Side-chain changes in a minibinder for GDP-L-fucose synthase

The target is GDP-L-fucose synthase: MFNKNSKIYIAGHTGLLGSAILNILTKDNYTNIITKTHKELELTDKLSVEKFFEENKIDYVFLCAGKVGGIIGNKTNPATYLHENLLIQDNIFEMANKYAVKNVIFYGSSCTYPKVCPQPMKEEYWLTGAIEETSMGYAAAKIAGIIGCKSYNTQYNTNRFICVIPNSIYGPNDNFDLENSHVFSALIKKIDTAKQENQESLTLWGSGNPRREFIFSEDVANASIFLMQNSNKLENSHYNLGSGIDYSIKELAEVISNVVGYKGSIKWDIEKPDGTMQKLLDSSKFLKLGWKPKITFEEGLEKTYKWYKGNYA

The starting binder has 68 residues: SIRERLRDLLNADPEGGFDVVVKHFNMNPDFYYFISDDLSTVRQFFELLMDHLDDDQMEALIEALLAR

This is the structural model for those sequences.
């Protein structure tokens, strides 16, 4: 059973999700947590990964590690992101199976749903249409990972591999760098800069009408721990994990302005294109397990902005 | 150098150059929210972009810029 003496490996412990998991487990007095930096363990090196699992009797894995390209890397180096992500997950799955790890959580991505998909997106819509080409290499690795989890569970008649598709995660330890940021973190940085410079107005490109769902990293971390504690209740399928609430980009900018204290106007250059109009997950299947998010968007935004101010600004 | 030539072409029309880059690499339009009207950010993006490109990729982008 998942407990405070379990030997837990958090792959990707310094990232957005991995750090949230580490913090919660540490605060709850879990004493047997293993973390490795990229230099200490190269997950694309099968021999190193095998030695690591052989030398450590690992009970549980939170697989938060992956090569997530920023806006540029995914487009300029798609073969690298596909290849490395496939290696990482394949090595972990093979060794977890070989060394009888009790549970592994694999994190998919909402970009694996069809580009044109009924909203909210239900698990049953997965693989019913073409994916978005702009992240195809990354998405392909994630699709293979979800299928891999299901295939290992079927072939070995186990519930070892747990699949979660979170929507866009935000929180402390997010990336606010130009290359690695996403819309939410970019908006925080832009609006904070506008506030600090006392700008009377800020122009954002696009209409502001597209809608996006975000989930706070601490909620994803708590949901992940909940799944580890309740693995016997899970079907051999993936589970959507969203907050259940989306916002237009225009609404996001307004809420961010209020938290930041920006008093100027926000204008929209509608001559610039919009992205996908909505990306909302149907998380009903996950909620029926008896877990629900606890952090409101406003609370999560306040915590994220405080972290941003202490680490970036 | 190829990089200097590409930089000059992009910076001659930063907003139009950005549009060519987005089209050339089939980038997600959500990226436009990062740029806004801040041309210093656009120029920083161009340097980061060029850091990821080899000479053949830079030549292809130069060709796309000249063809508009």
């Amino acid at each position: 059973m998942f407990n405070k003496n379990s030997k837990i490996y958090i792959a990707g412990h310094t990232g957005l999700l991995g750090s949230a998991i580490l913090n919660i487990l540490t605060k709850d007095n879990y004493t047997n947590i293993i973390t490795k930096t990229h230099k200490e363990l190269e997950l694309t090196d099968k021999l190193s990964v095998e030695k690591f699992f052989e030398e450590n009797k690992i009970d549980y894995v939170f697989l938060c590690a992956g090569k997530v390209g920023g806006i540029i890397g995914n487009k300029t180096n798609p073969a690298t992101y596909l290849h490395e992500n496939l290696l990482i997950q394949d090595n972990i799955f093979e060794m977890a199976n070989k060394y009888a790890v009790k549970n592994v959580i694999f994190y998919g991505s909402s970009c694996t749903y069809p580009k044109v998909c009924p909203q909210p997106m239900k698990e049953e819509y997965w693989l019913t249409g073409a994916i978005e080409e702009t992240s195809m290499g990354y998405a392909a690795a994630k699709i293979a990972g979800i299928i891999g989890c299901k295939s290992y569970n079927t072939q070995y008649n186990t519930n070892r591999f747990i699949c979660v598709i979170p929507n866009s995660i935000y929180g402390p330890n997010d990336n606010f760098d130009l290359e690695n940021s996403h819309v939410f973190s970019a908006l925080i940085k832009k609006i904070d800069t506008a506030k600090q410079e006392n700008q009377e107005s800020l122009t954002l490109w696009g209409s502001g009408n597209p809608r996006r769902e975000f989930i706070f990293s601490e909620d994803v971390a708590n949901a992940s721990i909940f799944l580890m504690q309740n693995s016997n209740k899970l079907e051999n399928s993936h589970y959507n994990l969203g907050s259940g609430i989306d916002y237009s980009i225009k609404e996001l900018a307004e809420v961010i302005s209020n938290v930041v204290g920006y008093k100027g106007s926000i204008k929209w250059d509608i001559e610039k294109p919009d992205g996908t109009m909505q990306k909302l997950l149907d998380s009903s299947k996950f909620l029926k397990l008896g877990w629900k998010p606890k952090i409101t968007f406003e609370e999560g935004l306040e915590k994220t902005y405080k972290w941003y101010k202490g680490n970036y600004a | 150098s190829i990089r200097e030539r590409l930089r000059d072409l992009l910076n001659a029309d930063p907003e139009g150059g950005f549009d060519v880059v987005v089209k050339h690499f089939n980038m997600n339009p959500d990226f436009y929210y990062f740029i806004s009207d801040d041309l210093s950010t656009v120029r920083q993006f161009f340097e980061l972009l060029m850091d990821h490109l080899d000479d053949d990729q830079m030549e292809a982008l130069i060709e796309a810029l000249l063809a508009r």

All structures and binding outcomes here are computed predictions rather than measurements.

If p.Asn28Phe + p.Ser36Leu were made in the binder, would predicted binding suffer? Yes, severely, so the starting design stays. Binder Asn28 only grazes the target near Thr134 and Lys279, while binder Ser36 hydrogen-bonds to target Lys190. Bulky hydrophobic side chains may fit these loop positions poorly, but the variant cannot be placed reliably on the target, and neither change can be blamed alone.

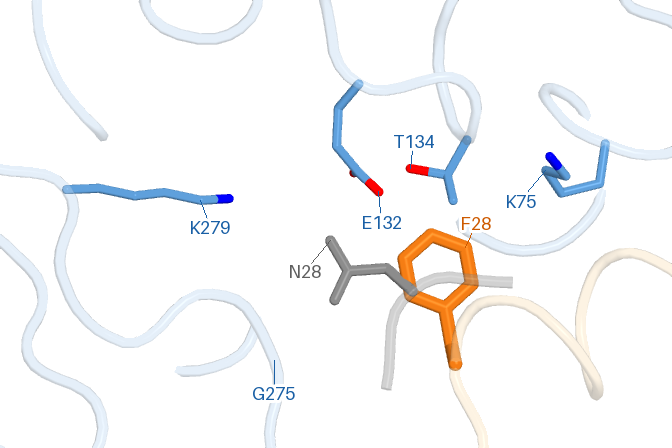
The p.Asn28Phe change is laid onto the earlier pose, old side chain gray and new orange, with target residues including Glu132, Thr134 and Lys279 in blue. Only one of the repeated predictions is pictured each time, with dashes for its possible hydrogen bonds; the description keeps to bonds found in a majority of the models.

Is the p.Phe25Tyr variant predicted to be the better binder? No, it is predicted to be comparable and is not kept. Either ring, projecting from the binder's second helix, rests against target Lys75 and Thr76. The added hydroxyl finds no new partner, which may explain the indifference.

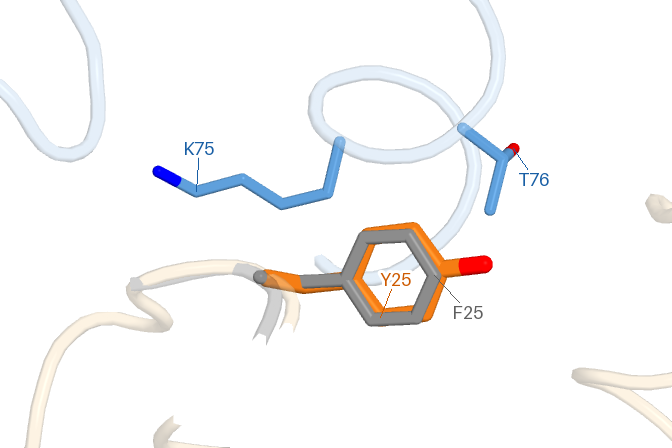
The p.Phe25Tyr change is shown beside target Lys75 and Thr76.

Suppose only designs that improve predicted binding are worth making. Does p.Tyr33Asp qualify? It doesn't; predicted binding goes down. Tyr33, in the binder's third helix, lies against target Val183, Trp205 and Ile249 and hydrogen-bonds to target Asp274. The variant's placement is uncertain, but a short carboxylate probably cannot replace the ring's packing and may repel that aspartate.

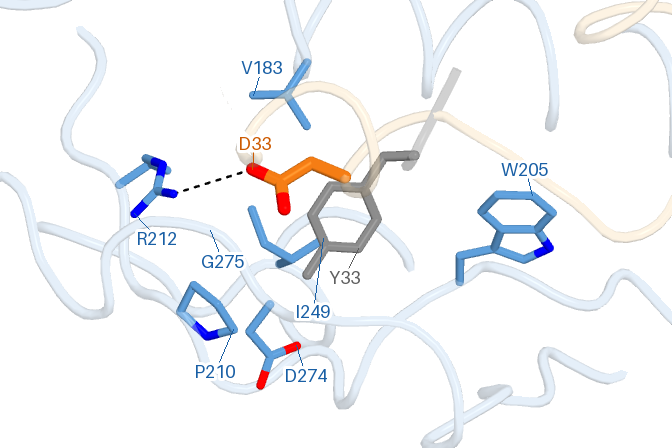
The p.Tyr33Asp change is shown among target Val183, Trp205, Ile249 and Asp274.

True or false: p.Phe34Ile weakens predicted binding. False, predicted binding strengthens, and this becomes the best design so far. In the third helix, isoleucine keeps phenylalanine's contacts with target Ile71, His182, Val183 and Ala186 and its backbone hydrogen bond to target Lys190, giving up only Ser181. Elsewhere, binder Asp19 gains a salt bridge to target Lys272, and binder Tyr33 reaches target Gly206 and Pro210. The smaller hydrophobic side chain may let the binder settle more snugly.

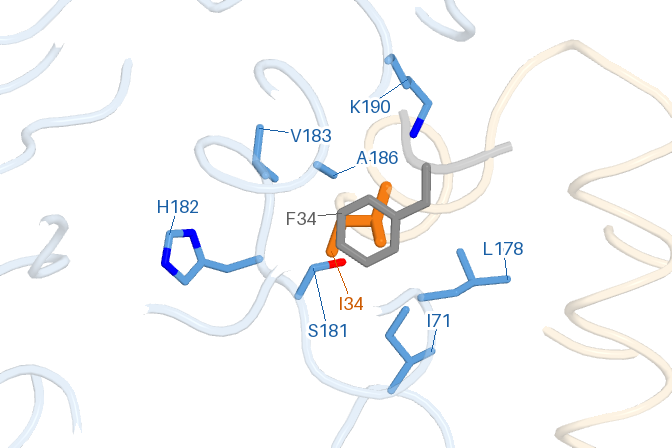
The p.Phe34Ile change is shown with target Ile71, Ser181, His182, Val183, Ala186 and Lys190.

If p.Ile35Val + p.Asp37Gly were added, would predicted binding suffer? No, it would actually improve, and both changes carry forward. Binder Ile35 touches target Leu178 and Trp205, whereas valine makes a backbone hydrogen bond to target Lys190. Glycine largely gives up binder Asp37's contacts with target Thr203 and Trp205. Between them, binder Ser36 gains hydrogen bonds involving its own backbone and that of target Trp205, so trimming its neighbours may help the loop seat itself.

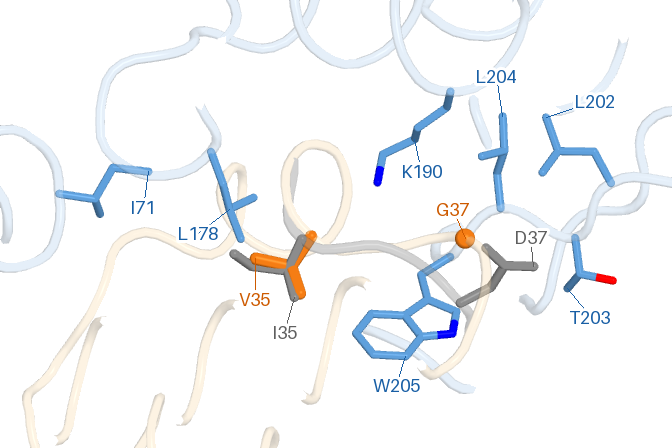
The changes p.Ile35Val + p.Asp37Gly appear near target Leu178, Lys190, Thr203 and Trp205.

Is p.Phe18Lys + p.Tyr32Thr predicted to bind better than the best design so far? No, it is predicted to be far worse. Binder Phe18 and Tyr32 both lean on target Trp205, and the tyrosine also meets target Lys272 and Pro273. No dependable arrangement emerges for the variant. Stripping both rings from around the tryptophan is a likely cause, though their separate contributions are unknown.

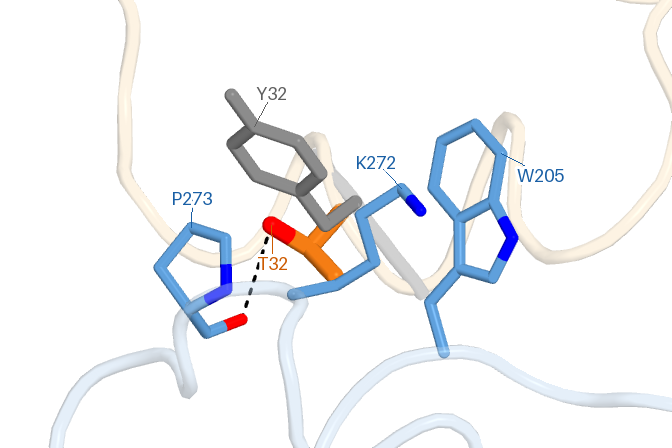
The p.Tyr32Thr change is shown with target Trp205, Lys272 and Pro273.

Does p.Asn28Asp + p.Ser36Gly qualify as an improvement? It qualifies; predicted binding goes up, and both changes are kept. Binder residue 28 loses a hydrogen bond it has by now formed with target Thr134. Binder Gly36 retains the backbone bond to target Lys190 but sheds serine's contacts with target Leu204 and Trp205, and binder Val35 loses its own bond to that lysine. These losses do not explain the gain, though glycine's flexibility may ease the turn.

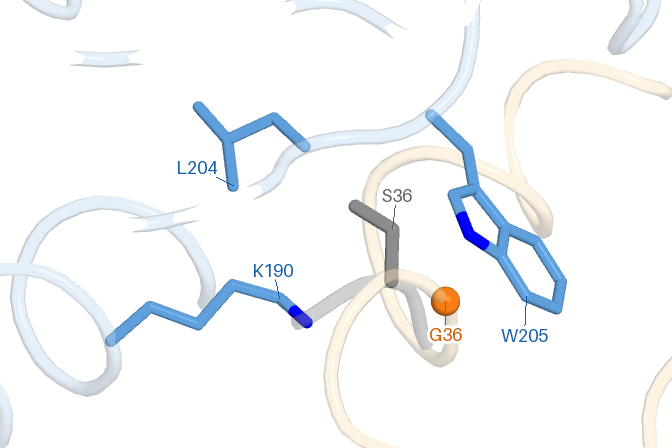
The p.Ser36Gly change is shown beside target Lys190, Leu204 and Trp205.

True or false: p.Asn26His + p.Gly36Met weakens predicted binding. True, and by a wide margin, so the pair is dropped. Both binder loop positions keep their backbone hydrogen bonds, 26 to target Lys75 and 36 to target Lys190, and methionine adds contact with target Trp205. Nothing in these contacts accounts for the fall, although a long side chain at 36 could strain the loop.

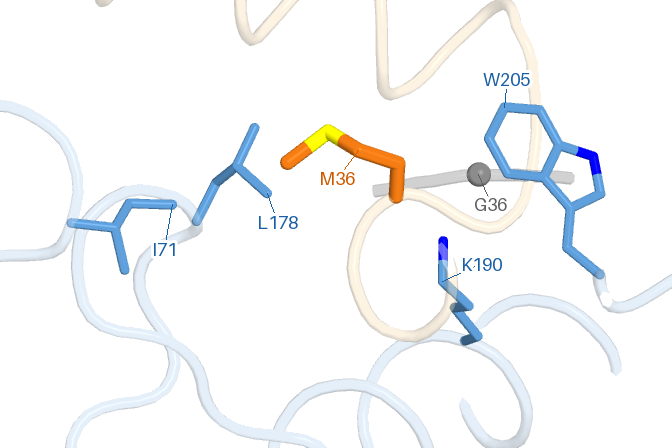
The p.Gly36Met change is shown with target Ile71, Leu178, Lys190 and Trp205.

If p.Asp19Gln + p.Leu49Tyr were made, would predicted binding suffer? Yes, greatly. In the best design so far, binder Asp19 has no stable target partner, and glutamine finds none either. Binder residue 49, in the fourth helix, touches target Ile72 as leucine or tyrosine. Lost charge or added bulk might matter, but the contacts leave the cause open.

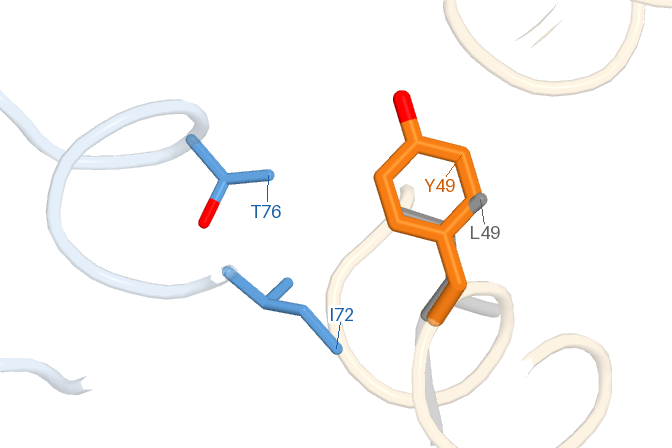
The p.Leu49Tyr change is shown beside target Ile72 and Thr76.

Is the p.Phe18Trp + p.Ile34Tyr variant predicted to be the better binder? No, it is predicted to be much worse. Binder residue 18 stays against target Trp205, while binder Tyr34 keeps isoleucine's contacts and adds target Ile71. However, binder Glu15 loses its contact with target Trp205 and its salt bridge to target Lys272. The larger rings may shift the binder, consistent with the earlier preference for isoleucine over phenylalanine at 34.

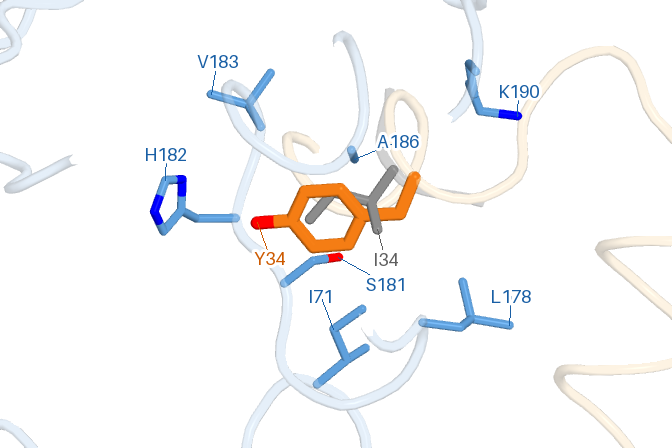
The p.Ile34Tyr change is shown among target Ile71, His182, Val183 and Ala186.

With a budget only for improvements, does p.Val35Trp qualify? It doesn't; predicted binding drops sharply. Binder Val35 merely brushes target Leu178 and Lys190, whereas tryptophan presses against target Ile72, Leu178 and Glu179. Meanwhile, binder Thr41 loses target Leu178 and binder Leu49 loses target Ile72. The large ring appears to compete with the binder's own fourth helix for the same surface.

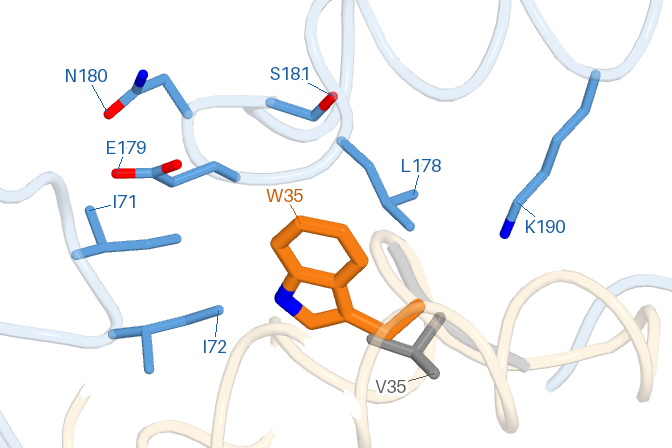
The p.Val35Trp change is shown with target Ile72, Leu178 and Glu179.

True or false: p.Phe25Asp + p.Tyr33Lys weakens predicted binding. True, it becomes far weaker, with no trustworthy bound structure. Binder Phe25 rests on target Lys75. Binder Tyr33 now nestles among target Val183, Trp205, Pro210, Ile249 and Trp268, hydrogen-bonding to target Asp274 and the backbone of Ser207 and Gly208. Charged replacements probably cannot reproduce this packing, echoing the result with aspartate at 33.

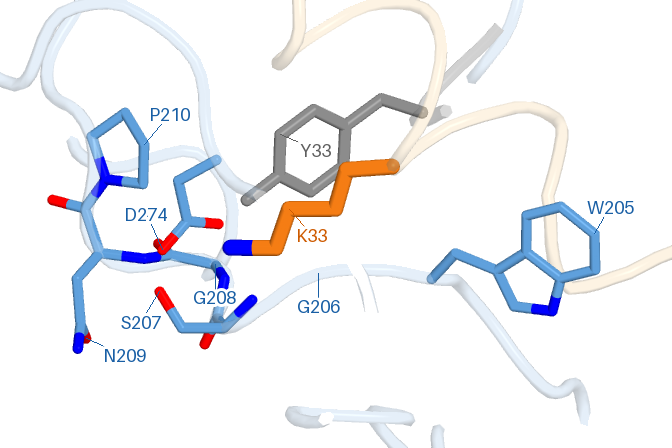
The p.Tyr33Lys change is laid onto the earlier pose near target Trp205, Gly208, Pro210 and Asp274.

If p.Phe31Tyr + p.Gly36Asn were made, would predicted binding suffer? Yes, it would. Either ring at binder position 31 meets target Ile71. Binder Asn36 keeps the backbone bond to target Lys190, adds packing against target Lys190, Leu204 and Trp205, and hydrogen-bonds to the tryptophan's backbone. The added contacts do not explain the decline; the loop may prefer glycine, or the new hydroxyl may suit its nonpolar neighbour poorly.

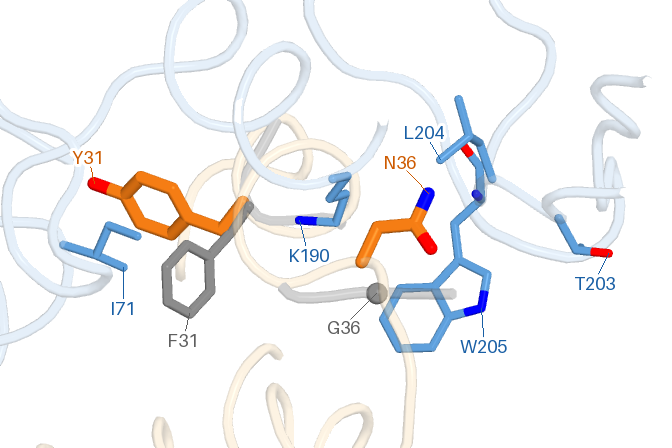
The changes p.Phe31Tyr + p.Gly36Asn appear with target Ile71, Lys190, Leu204 and Trp205.

Is p.Asp30Gly + p.Leu48Phe predicted to bind better than the best design so far? No, it is predicted to be worse. Glycine removes binder Asp30's salt bridge to target Arg212 and its contact with target Val183, and may loosen the third helix. Binder Phe48 touches target Leu178 just as leucine does, offering no evident compensation.

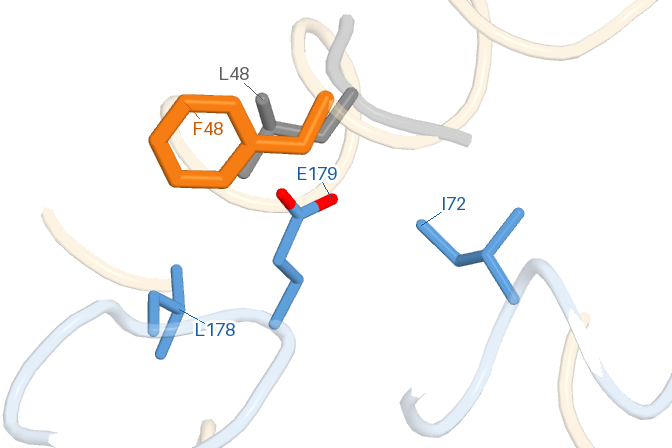
The p.Leu48Phe change is shown beside target Ile72, Leu178 and Glu179.

Does p.Asp30Pro + p.Leu49Ile earn a place among the improvements? It doesn't; predicted binding goes down. Binder Ile49 preserves leucine's contact with target Ile72, but binder Pro30 only skims target Val183 and cannot pair with target Arg212. Both designs that replace Asp30 decline, suggesting that its salt bridge matters, though neither isolates it.

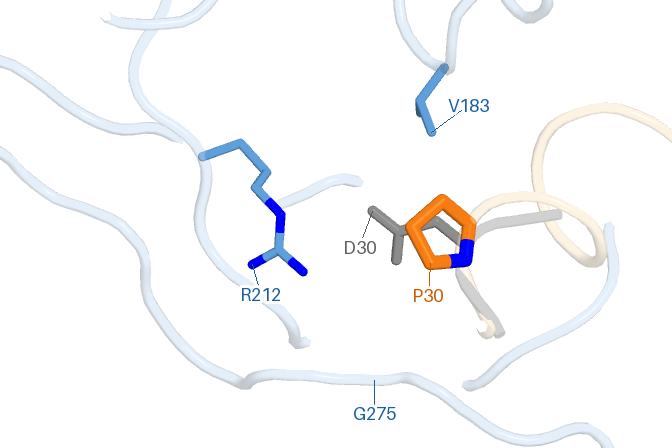
The p.Asp30Pro change is shown with target Val183, Arg212 and Gly275.

True or false: p.Glu15Tyr + p.Phe45Trp weakens predicted binding. False, it strengthens, and both changes are kept. Glu15, in the binder's second helix, pairs with target Lys272 but sits near the like charge of target Asp269. Tyrosine lies against both, hydrogen-bonds to the aspartate, makes a backbone hydrogen bond with the lysine and still touches target Trp205. In the fourth helix, binder Trp45 keeps phenylalanine's contact with target Ile72 and adds target Leu178. Relieved repulsion and broader packing may each contribute.

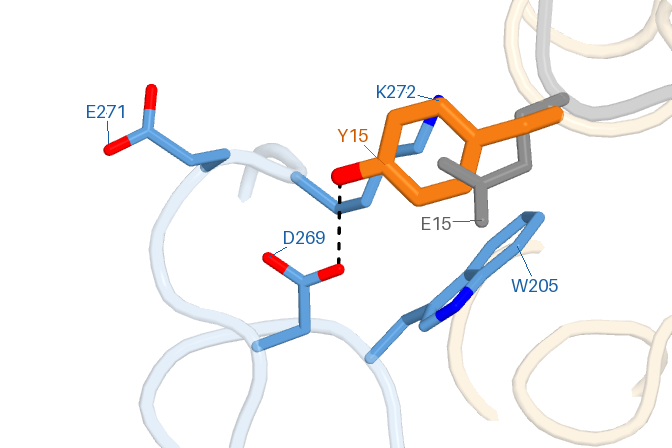
The p.Glu15Tyr change is shown with target Trp205, Asp269 and Lys272.

The best design overall, predicted to bind far better than the start and with a confidently modelled interface, carries p.Glu15Tyr + p.Asn28Asp + p.Phe34Ile + p.Ile35Val + p.Ser36Gly + p.Asp37Gly + p.Phe45Trp.

Its sequence is: SIRERLRDLLNADPYGGFDVVVKHFNMDPDFYYIVGGDLSTVRQWFELLMDHLDDDQMEALIEALLAR

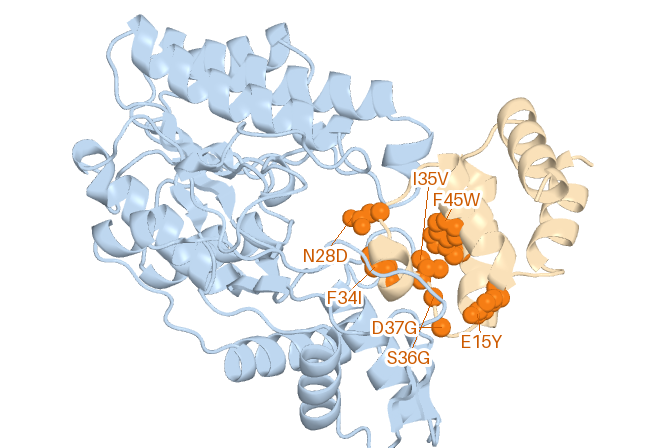
The whole final complex shows the target in pale blue and the binder in pale orange, with side chains that differ from the start as orange spheres.

Against this target, the predictions favor a binder anchored by Tyr33, which combines ring packing with hydrogen bonding, beside a compact hydrophobic Ile34. Mostly on the evidence of paired changes, they also favor aromatic binder residues at 15, 18 and 32 around target Trp205, aspartate at 30 facing target Arg212, and a hydrophobic fourth helix, including Trp45, over target Ile72 and Leu178. Binder positions 35 to 37 fare best small, with backbone meeting target Lys190. The predictions disfavor charge at 33, large rings at 34 or 35 and bulk at 36, even where a bigger side chain adds contacts.